# Redesigning a minibinder against a Rap1a/Tai family immunity protein

The site on this Rap1a/Tai family immunity protein from Terasakiella pusilla posed a mixed chemical problem. Aromatic and aliphatic side chains, which favor burial, lay beside carboxylates, which need water or a polar partner. An 80-residue helical minibinder had to accommodate both.

Target sequence: MTVKILGAALLAATLTLGVTQDAAAQQKSNPFKTGGDLAHACAYYRADPSALTPLQLIQMSICTAYLSGATEMYATIDEDLKKKDICFPKNISFNNKGLANMYLNTAYEYPALAGFPLRDAVYNALSVNFPCEN

Starting binder: MSKALEALYKLKDIVEKDGKNLNALDLIRIHRRLAKGLDKDSFAYKALTAAINALIEAKPEKFLDVVIEFIEEVKEIESQ

Predicted starting complex, target first:
Amino acid sequence: MTVKILGAALLAATLTLGVTQDAAAQQKSNPFKTGGDLAHACAYYRADPSALTPLQLIQMSICTAYLSGATEMYATIDEDLKKKDICFPKNISFNNKGLANMYLNTAYEYPALAGFPLRDAVYNALSVNFPCEN
Amino acid sequence: MSKALEALYKLKDIVEKDGKNLNALDLIRIHRRLAKGLDKDSFAYKALTAAINALIEAKPEKFLDVVIEFIEEVKEIESQ
């Protein structure tokens, strides 16, 4: 049962000190909207894993699920793009911490990406880190 | 001319010619091209990086004004 002060199950649906499954389900941030939201999630890869809460571990998983999915998608459709902006090395292998750090380094250098739609922030980060050479 | 001003004048030329067509990715690529050979701890690198980040947040019609403002600010700093 939740905290007795909050009137537990019924009032927790309306009052939140906010650790119940119902309160979390009522959050309006689904999915992540901006490059800043992704940077926040990915930043937990730079913290001590043993110090992270369950919610922070979920943020880490969201970070790498998004980056891994975007990377696989761009690697798959790259030959179909009319204008090629992302060029992956052949047989590249990504690990979760490596992807998170790649994104964080880009977001640190270009803080303006924090306000970009998530899709655009990630596209820019991939293009910067895997450029097509001229 | 200083390395900071040299980089900013190159940026000014680019935005004068193509400014309305530059999106954020273009600006980041311009930053990396113009920053080649600049020490990341140098004033030139920091000034260029600040100008590029200001452009990414600005509207394209303001790009030239932003770059000119950075050039004048760098001139003032370097004249002290």

All structures here were predictions, and every effect on binding was judged from those models rather than measured. Each mutant changed only the binder and was compared with the baseline, the best design up to that point.

## A24V, R32Q and N53I

On binder helix 2, Ala24 touched target Phe116 and Arg32 touched target Val128. On helix 3, Asn53 lay against target Tyr110 and hydrogen-bonded to the backbone of target Glu109. The mutant ranked far worse, with no reliable pose. Isoleucine cannot make a side-chain hydrogen bond, a plausible cost, although the other substitutions may have contributed.

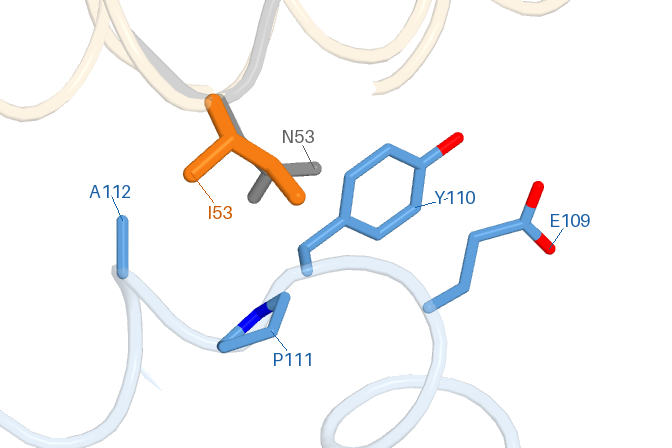
N53I overlaid on the baseline pose near target Glu109 to Ala112, with the old side chain gray, the new one orange and target residues blue. Here and below, any dashes link polar atoms that lie close in one sampled model; the discussion ignores those that don't recur across predictions.

## I28W, H31M and I56W

Ile28 nestled among the target's Tyr110, Leu113, Asn124 and Val128. His31 met target Glu109 and hydrogen-bonded to Tyr110, while Ile56 covered target Ala112 and Phe116. Predicted binding was much weaker, and the binder could not be placed with confidence. Two bulky indoles may have crowded the interface, and methionine lacked histidine's polar ring.

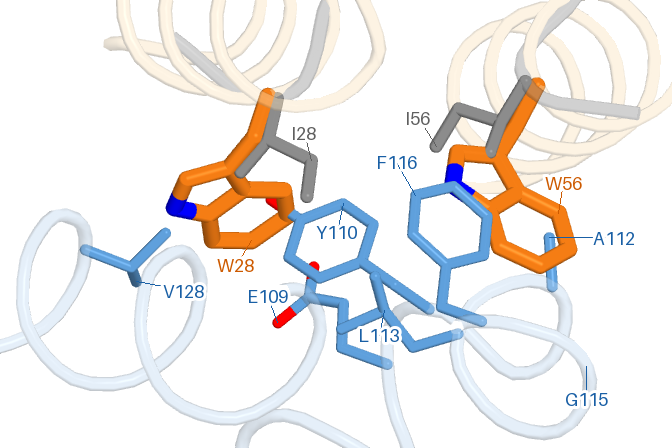
I28W and I56W overlaid on the baseline pose, with target residues including Tyr110, Leu113 and Phe116.

## A35K, E57K and S79A

Ala35 on helix 2 and Ser79 on helix 4 had no lasting target contacts, while Glu57 rested against target Ala112. This mutant was superior by the score and became the baseline. Lys35 formed a salt bridge with target Glu109, Lys57 kept the Ala112 contact, and Ala79 stayed clear. Binder Arg32 lost touch with target Val128. Added positive charge probably suited the acidic Glu109, though no substitution was tested alone.

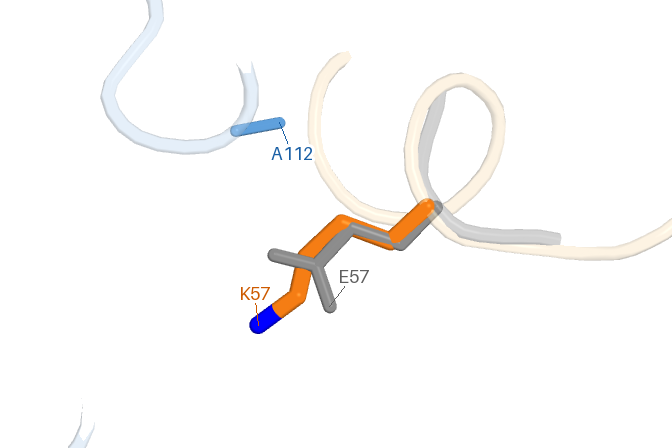
E57K beside target Ala112.

## A7V, Y45K and V74A

Tyr45 on helix 3 hydrogen-bonded to target Glu109; Ala7 on helix 1 and Val74 on helix 4 had no regular partners. The mutant ranked better, and all three substitutions were kept. None of the new residues consistently touched the target. Elsewhere, binder Arg32 gained a salt bridge with Glu109, binder Phe43 and Lys46 reached target Leu10, and binder Arg29 lost its packing against target Asp85 but kept their salt bridge. Arginine may have replaced tyrosine as a partner for Glu109.

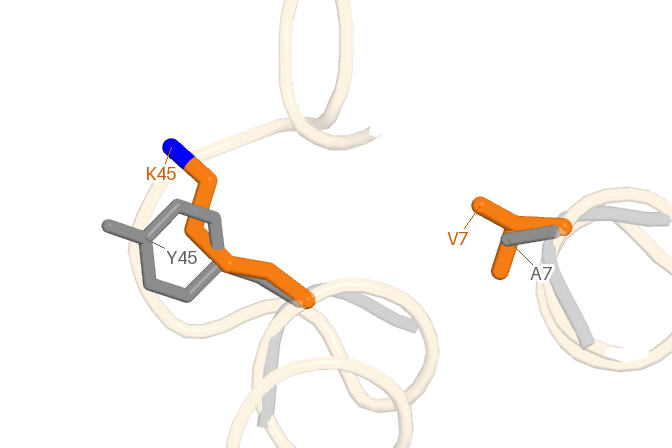
Y45K and A7V with the old binder overlaid on the new pose, and no target residue near enough to draw.

## I28S, F70L and E73R

Ile28 contacted target Tyr110, Asn124 and Val128. On helix 4, Phe70 and Glu73 met target Ile5, and Glu73 also met target Leu6. The mutant was far inferior by the score, and its pose was uncertain. Small, polar serine would probably leave the hydrophobic surface under Ile28 poorly covered.

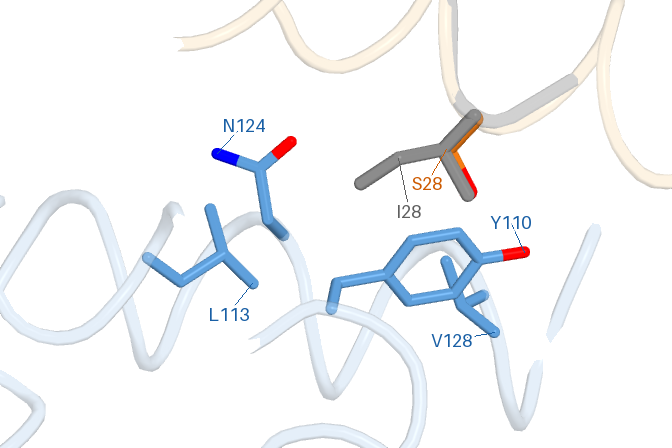
I28S overlaid on the baseline pose among target Tyr110, Leu113, Asn124 and Val128.

## H31I, A50W and K57L

His31 contacted target Glu109 and hydrogen-bonded to Tyr110, Ala50 on helix 3 grazed target Ala9, and Lys57 touched target Ala112. Predicted binding was far weaker, and no dependable complex emerged. Like methionine earlier, isoleucine could not reproduce the histidine's hydrogen bond, which was one possible cause.

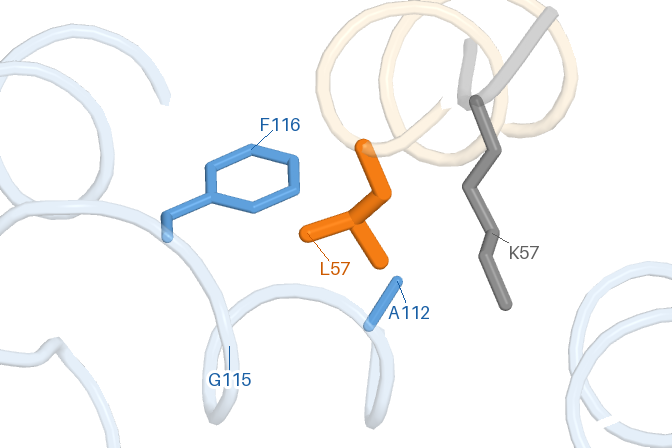
K57L near target Ala112, Gly115 and Phe116.

## L25D, R29K and R32K

Leu25 on helix 2 lay against target Asp85 and Ser127, with a backbone hydrogen bond to target Asn124. Arg29 and Arg32 formed salt bridges with Asp85 and Glu109, respectively, and Arg32 also touched target Val128. The mutant ranked much worse and had no trustworthy pose. Aspartate may have been repelled by Asp85, while the lysines preserved charge but not arginine's reach or hydrogen-bonding geometry.

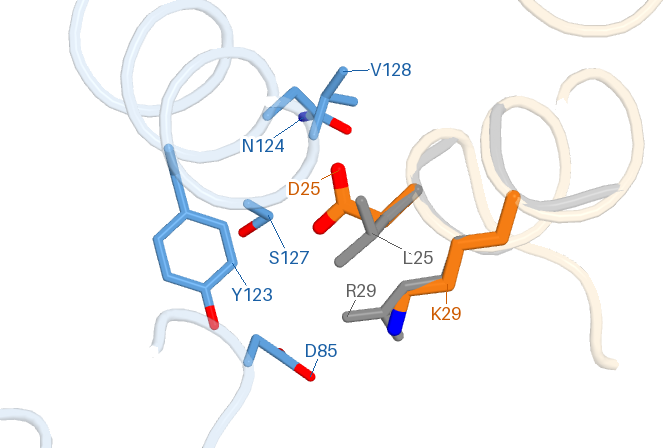
L25D and R29K overlaid on the baseline pose near target Asp85, Asn124 and Ser127.

## L25A, R29H and N53S

Leu25 and Arg29 both engaged target Asp85. Asn53 by now hydrogen-bonded to the target backbone at Glu109 and Ala112 and also touched Tyr110 and Pro111. By the score, the mutant was greatly inferior, with its placement unresolved. All three side chains became shorter, and histidine is mostly neutral, so packing, charge pairing and hydrogen bonding may have suffered together.

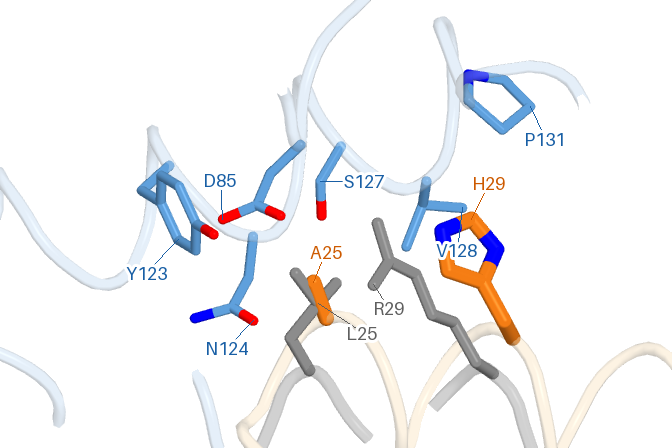
L25A and R29H near target Asp85, Tyr123, Asn124 and Ser127.

## A24S, I28S and N53H

Ala24 met target Phe116, Ile28 met target Tyr110, Asn124 and Val128, and Asn53 bonded to the target backbone. Predicted binding fell sharply, and the model offered no convincing pose. The serines put hydroxyls where nonpolar contacts had been, and histidine, though polar, may not have matched the amide's geometry.

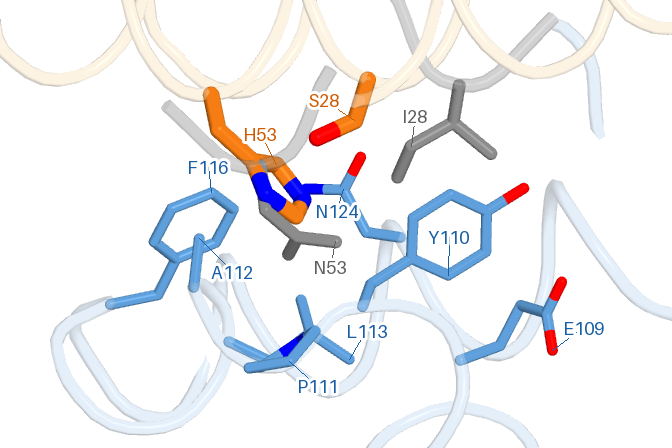
N53H and I28S with target residues including Glu109, Tyr110, Ala112 and Leu113.

## A24G, I28E and I77L

Ala24 touched target Phe116, Ile28 sat by target Tyr110 and Val128, and Ile77 on helix 4 touched target Leu6. This mutant ranked far below the baseline, without a settled pose. Burying a carboxylate at position 28 would be costly, and glycine removed a methyl group and may have loosened the helix.

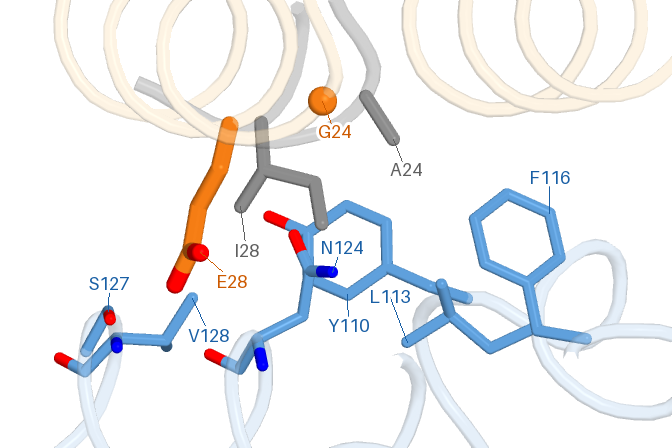
I28E and A24G overlaid on the baseline pose near target Tyr110, Leu113, Phe116 and Val128.

## L25H, R32F and E69F

Leu25 contacted target Asp85 and Ser127, Arg32 paired with target Glu109, and Glu69 on helix 4 brushed target Ile5. The mutant was markedly inferior by the score, and its docking was unreliable. Phenylalanine could not sustain the salt bridge at position 32, and histidine may have fitted leucine's space poorly.

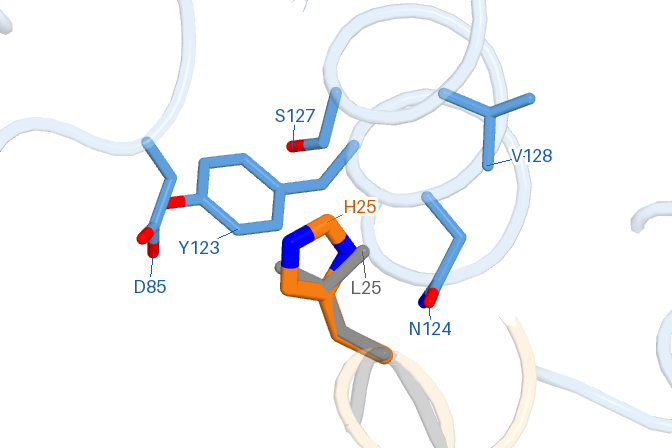
L25H overlaid on the baseline pose near target Asp85, Tyr123, Asn124 and Ser127.

## K35A, K36R and K62D

Lys35 paired with target Glu109, whereas Lys36 in a loop and Lys62 on helix 4 had no persistent partners. Predicted binding was much weaker. The pose shifted, and none of the new residues engaged the target. Binder Arg32 also lost its bridge to Glu109, while binder Leu25 and Lys46 left target Ser127 and Leu10, respectively; Arg29 regained packing against Asp85. Losing both bridges to Glu109 was a likely cause, though K35A was not tested alone.

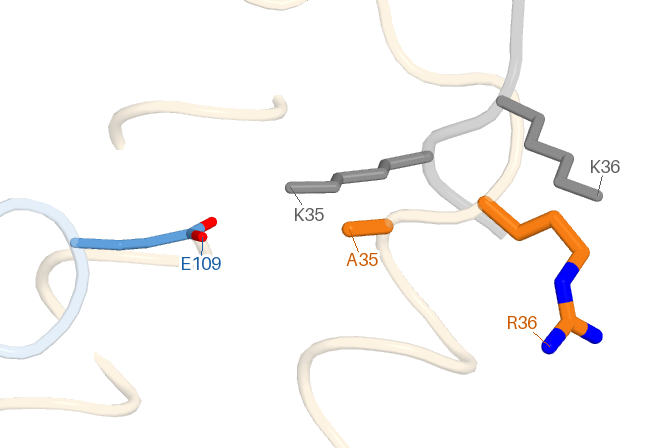
K35A and K36R with target Glu109.

## A50S, N53D and I77T

Ala50 skimmed target Ala9, Asn53 bonded to the target backbone at Glu109 and Ala112, and Ile77 met target Leu6. The mutant ranked far worse, leaving the binding mode uncertain. Aspartate has nearly asparagine's shape but cannot donate hydrogen bonds to backbone carbonyls, and its charge may have been unwelcome near Glu109.

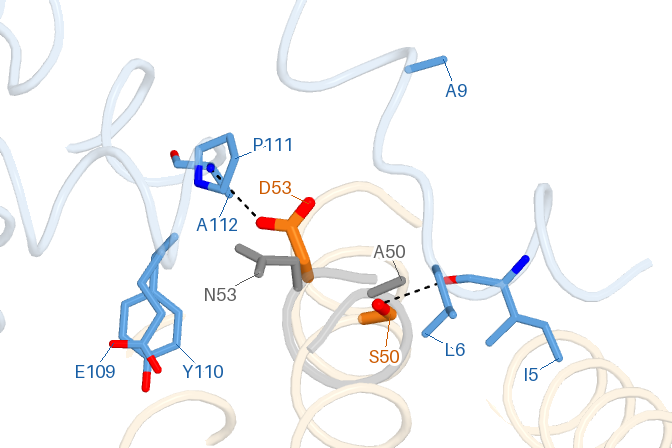
N53D and A50S with target residues including Ala9, Glu109, Tyr110 and Ala112.

## L25S, K35R and E69F

Leu25 rested against target Asp85 and Ser127, Lys35 paired with target Glu109, and Glu69 only just reached target Ile5. The mutant was far inferior by the score. In a shifted pose, Ser25 kept the backbone hydrogen bond to target Asn124 and added another bond to it, but lost leucine's packing. Arg35 retained the salt bridge, and Phe69 found no partner. Binder Arg32 gained a hydrogen bond to target Tyr110, while His31 lost Glu109 and Lys46 lost target Leu10. The new hydrogen bonds apparently did not repay the lost packing.

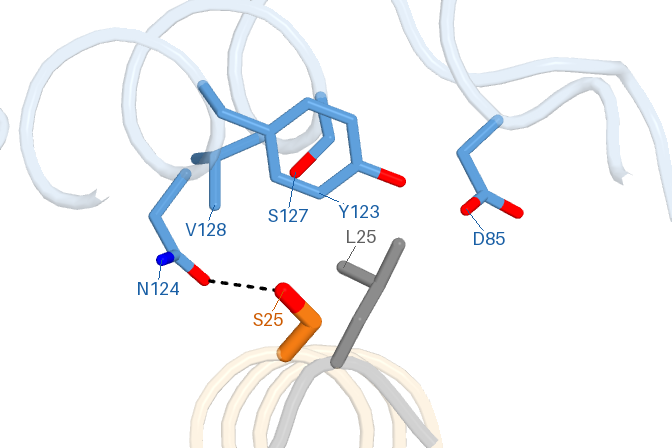
L25S near target Asp85, Tyr123, Asn124 and Ser127.

## R32L, E73M and I77L

Arg32 paired with target Glu109 and touched target Val128. Glu73 contacted target Ile5 and Leu6, and Ile77 also met Leu6. Predicted binding was greatly weakened, and no credible pose was found. Leucine might suit Val128, but it offered Glu109 no charge. The helix 4 substitutions could also have mattered.

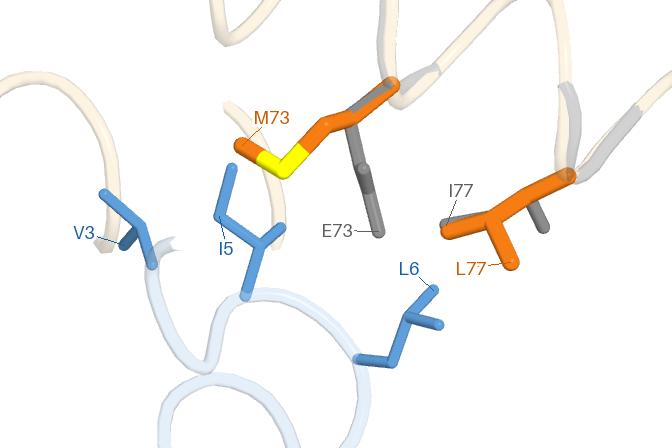
E73M and I77L overlaid on the baseline pose near target Val3, Ile5 and Leu6.

## L22F, A50E and F63R

Leu22 in a loop and Phe63 on helix 4 had no sustained target contacts, and Ala50 grazed target Ala9. Predicted binding was stronger, so this mutant became the baseline. None of the new residues held a target contact. Binder Phe43 and Lys46 lost target Leu10, and binder Phe70 lost target Ile5, suggesting that those contacts were dispensable. The contacts did not explain the gain.

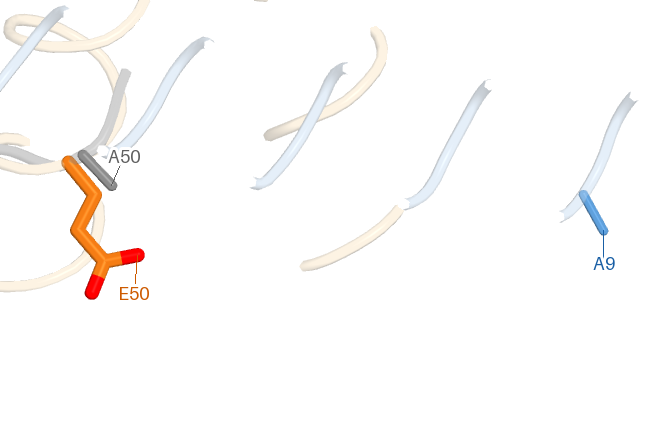
A50E with target Ala9.

## K35Q, T49N and N53P

Lys35 formed its salt bridge with target Glu109, which Thr49 on helix 3 touched lightly. Asn53 bonded to the target backbone. The mutant ranked much worse, and its orientation was in doubt. Glutamine removed the charge, while proline removed the amide and probably distorted helix 3.

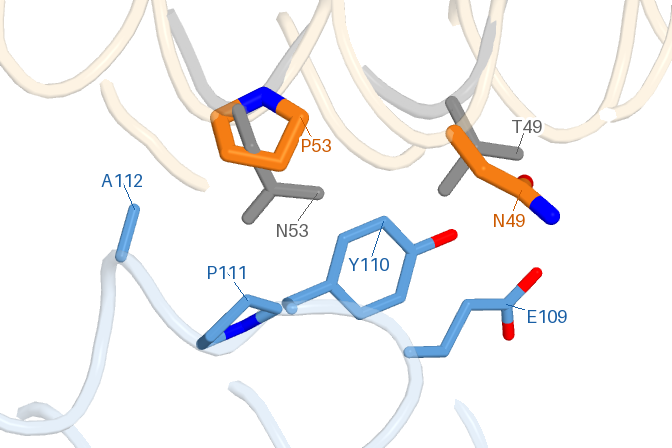
N53P and T49N overlaid on the baseline pose near target Glu109 to Ala112.

## L25Y, H31W and N53Y

Leu25 met target Asp85 and Ser127, His31 hydrogen-bonded to target Tyr110, and Asn53 fitted against target Glu109 through Ala112. By the score, this mutant was far inferior, and no well-defined complex resulted. Three larger aromatic side chains probably overfilled these spaces and disturbed their hydrogen bonds.

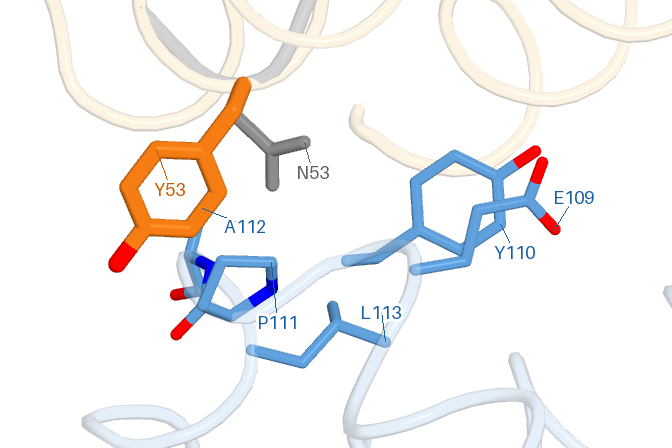
N53Y overlaid on the baseline pose near target Glu109 to Leu113.

## The final design

The best design carried A7V, L22F, A35K, Y45K, A50E, E57K, F63R, V74A and S79A. It ranked far better than the start, and its interface was predicted with confidence.

Final binder: MSKALEVLYKLKDIVEKDGKNFNALDLIRIHRRLKKGLDKDSFAKKALTEAINALIKAKPEKRLDVVIEFIEEAKEIEAQ

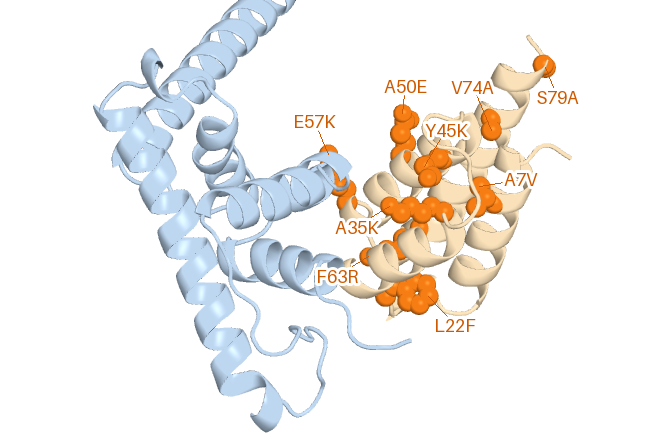
The whole final complex, with the target pale blue, the binder pale orange and side chains that differ from the start as orange spheres.

## What this target wants from a binder

The predictions favored nonpolar side chains of modest size on helices 2 and 3: Ala24 against target Phe116, Leu25 against Asp85 and Ser127, Ile28 against Tyr110, Leu113 and Asn124, and Ile56 against Ala112 and Phe116. They also favored precise polar partners, with binder His31 bonding to target Tyr110 and binder Asn53 to the target backbone at Glu109 and Ala112.

Positive charge suited the target's carboxylates. Binder Arg29 paired with Asp85, despite the like charge of target Lys83 nearby, and binder Lys35 paired with Glu109. Binder Arg32 ended against target Val128 without its earlier salt bridge, and Lys57 lay against target Ala112.

The predictions argued against acidic, small polar or bulky aromatic residues at binder positions 25 and 28, against replacing His31, Arg32 or Asn53, and against removing the charge at position 35. Because substitutions always came in groups, these preferences remained inferences, strongest where several different replacements pointed the same way.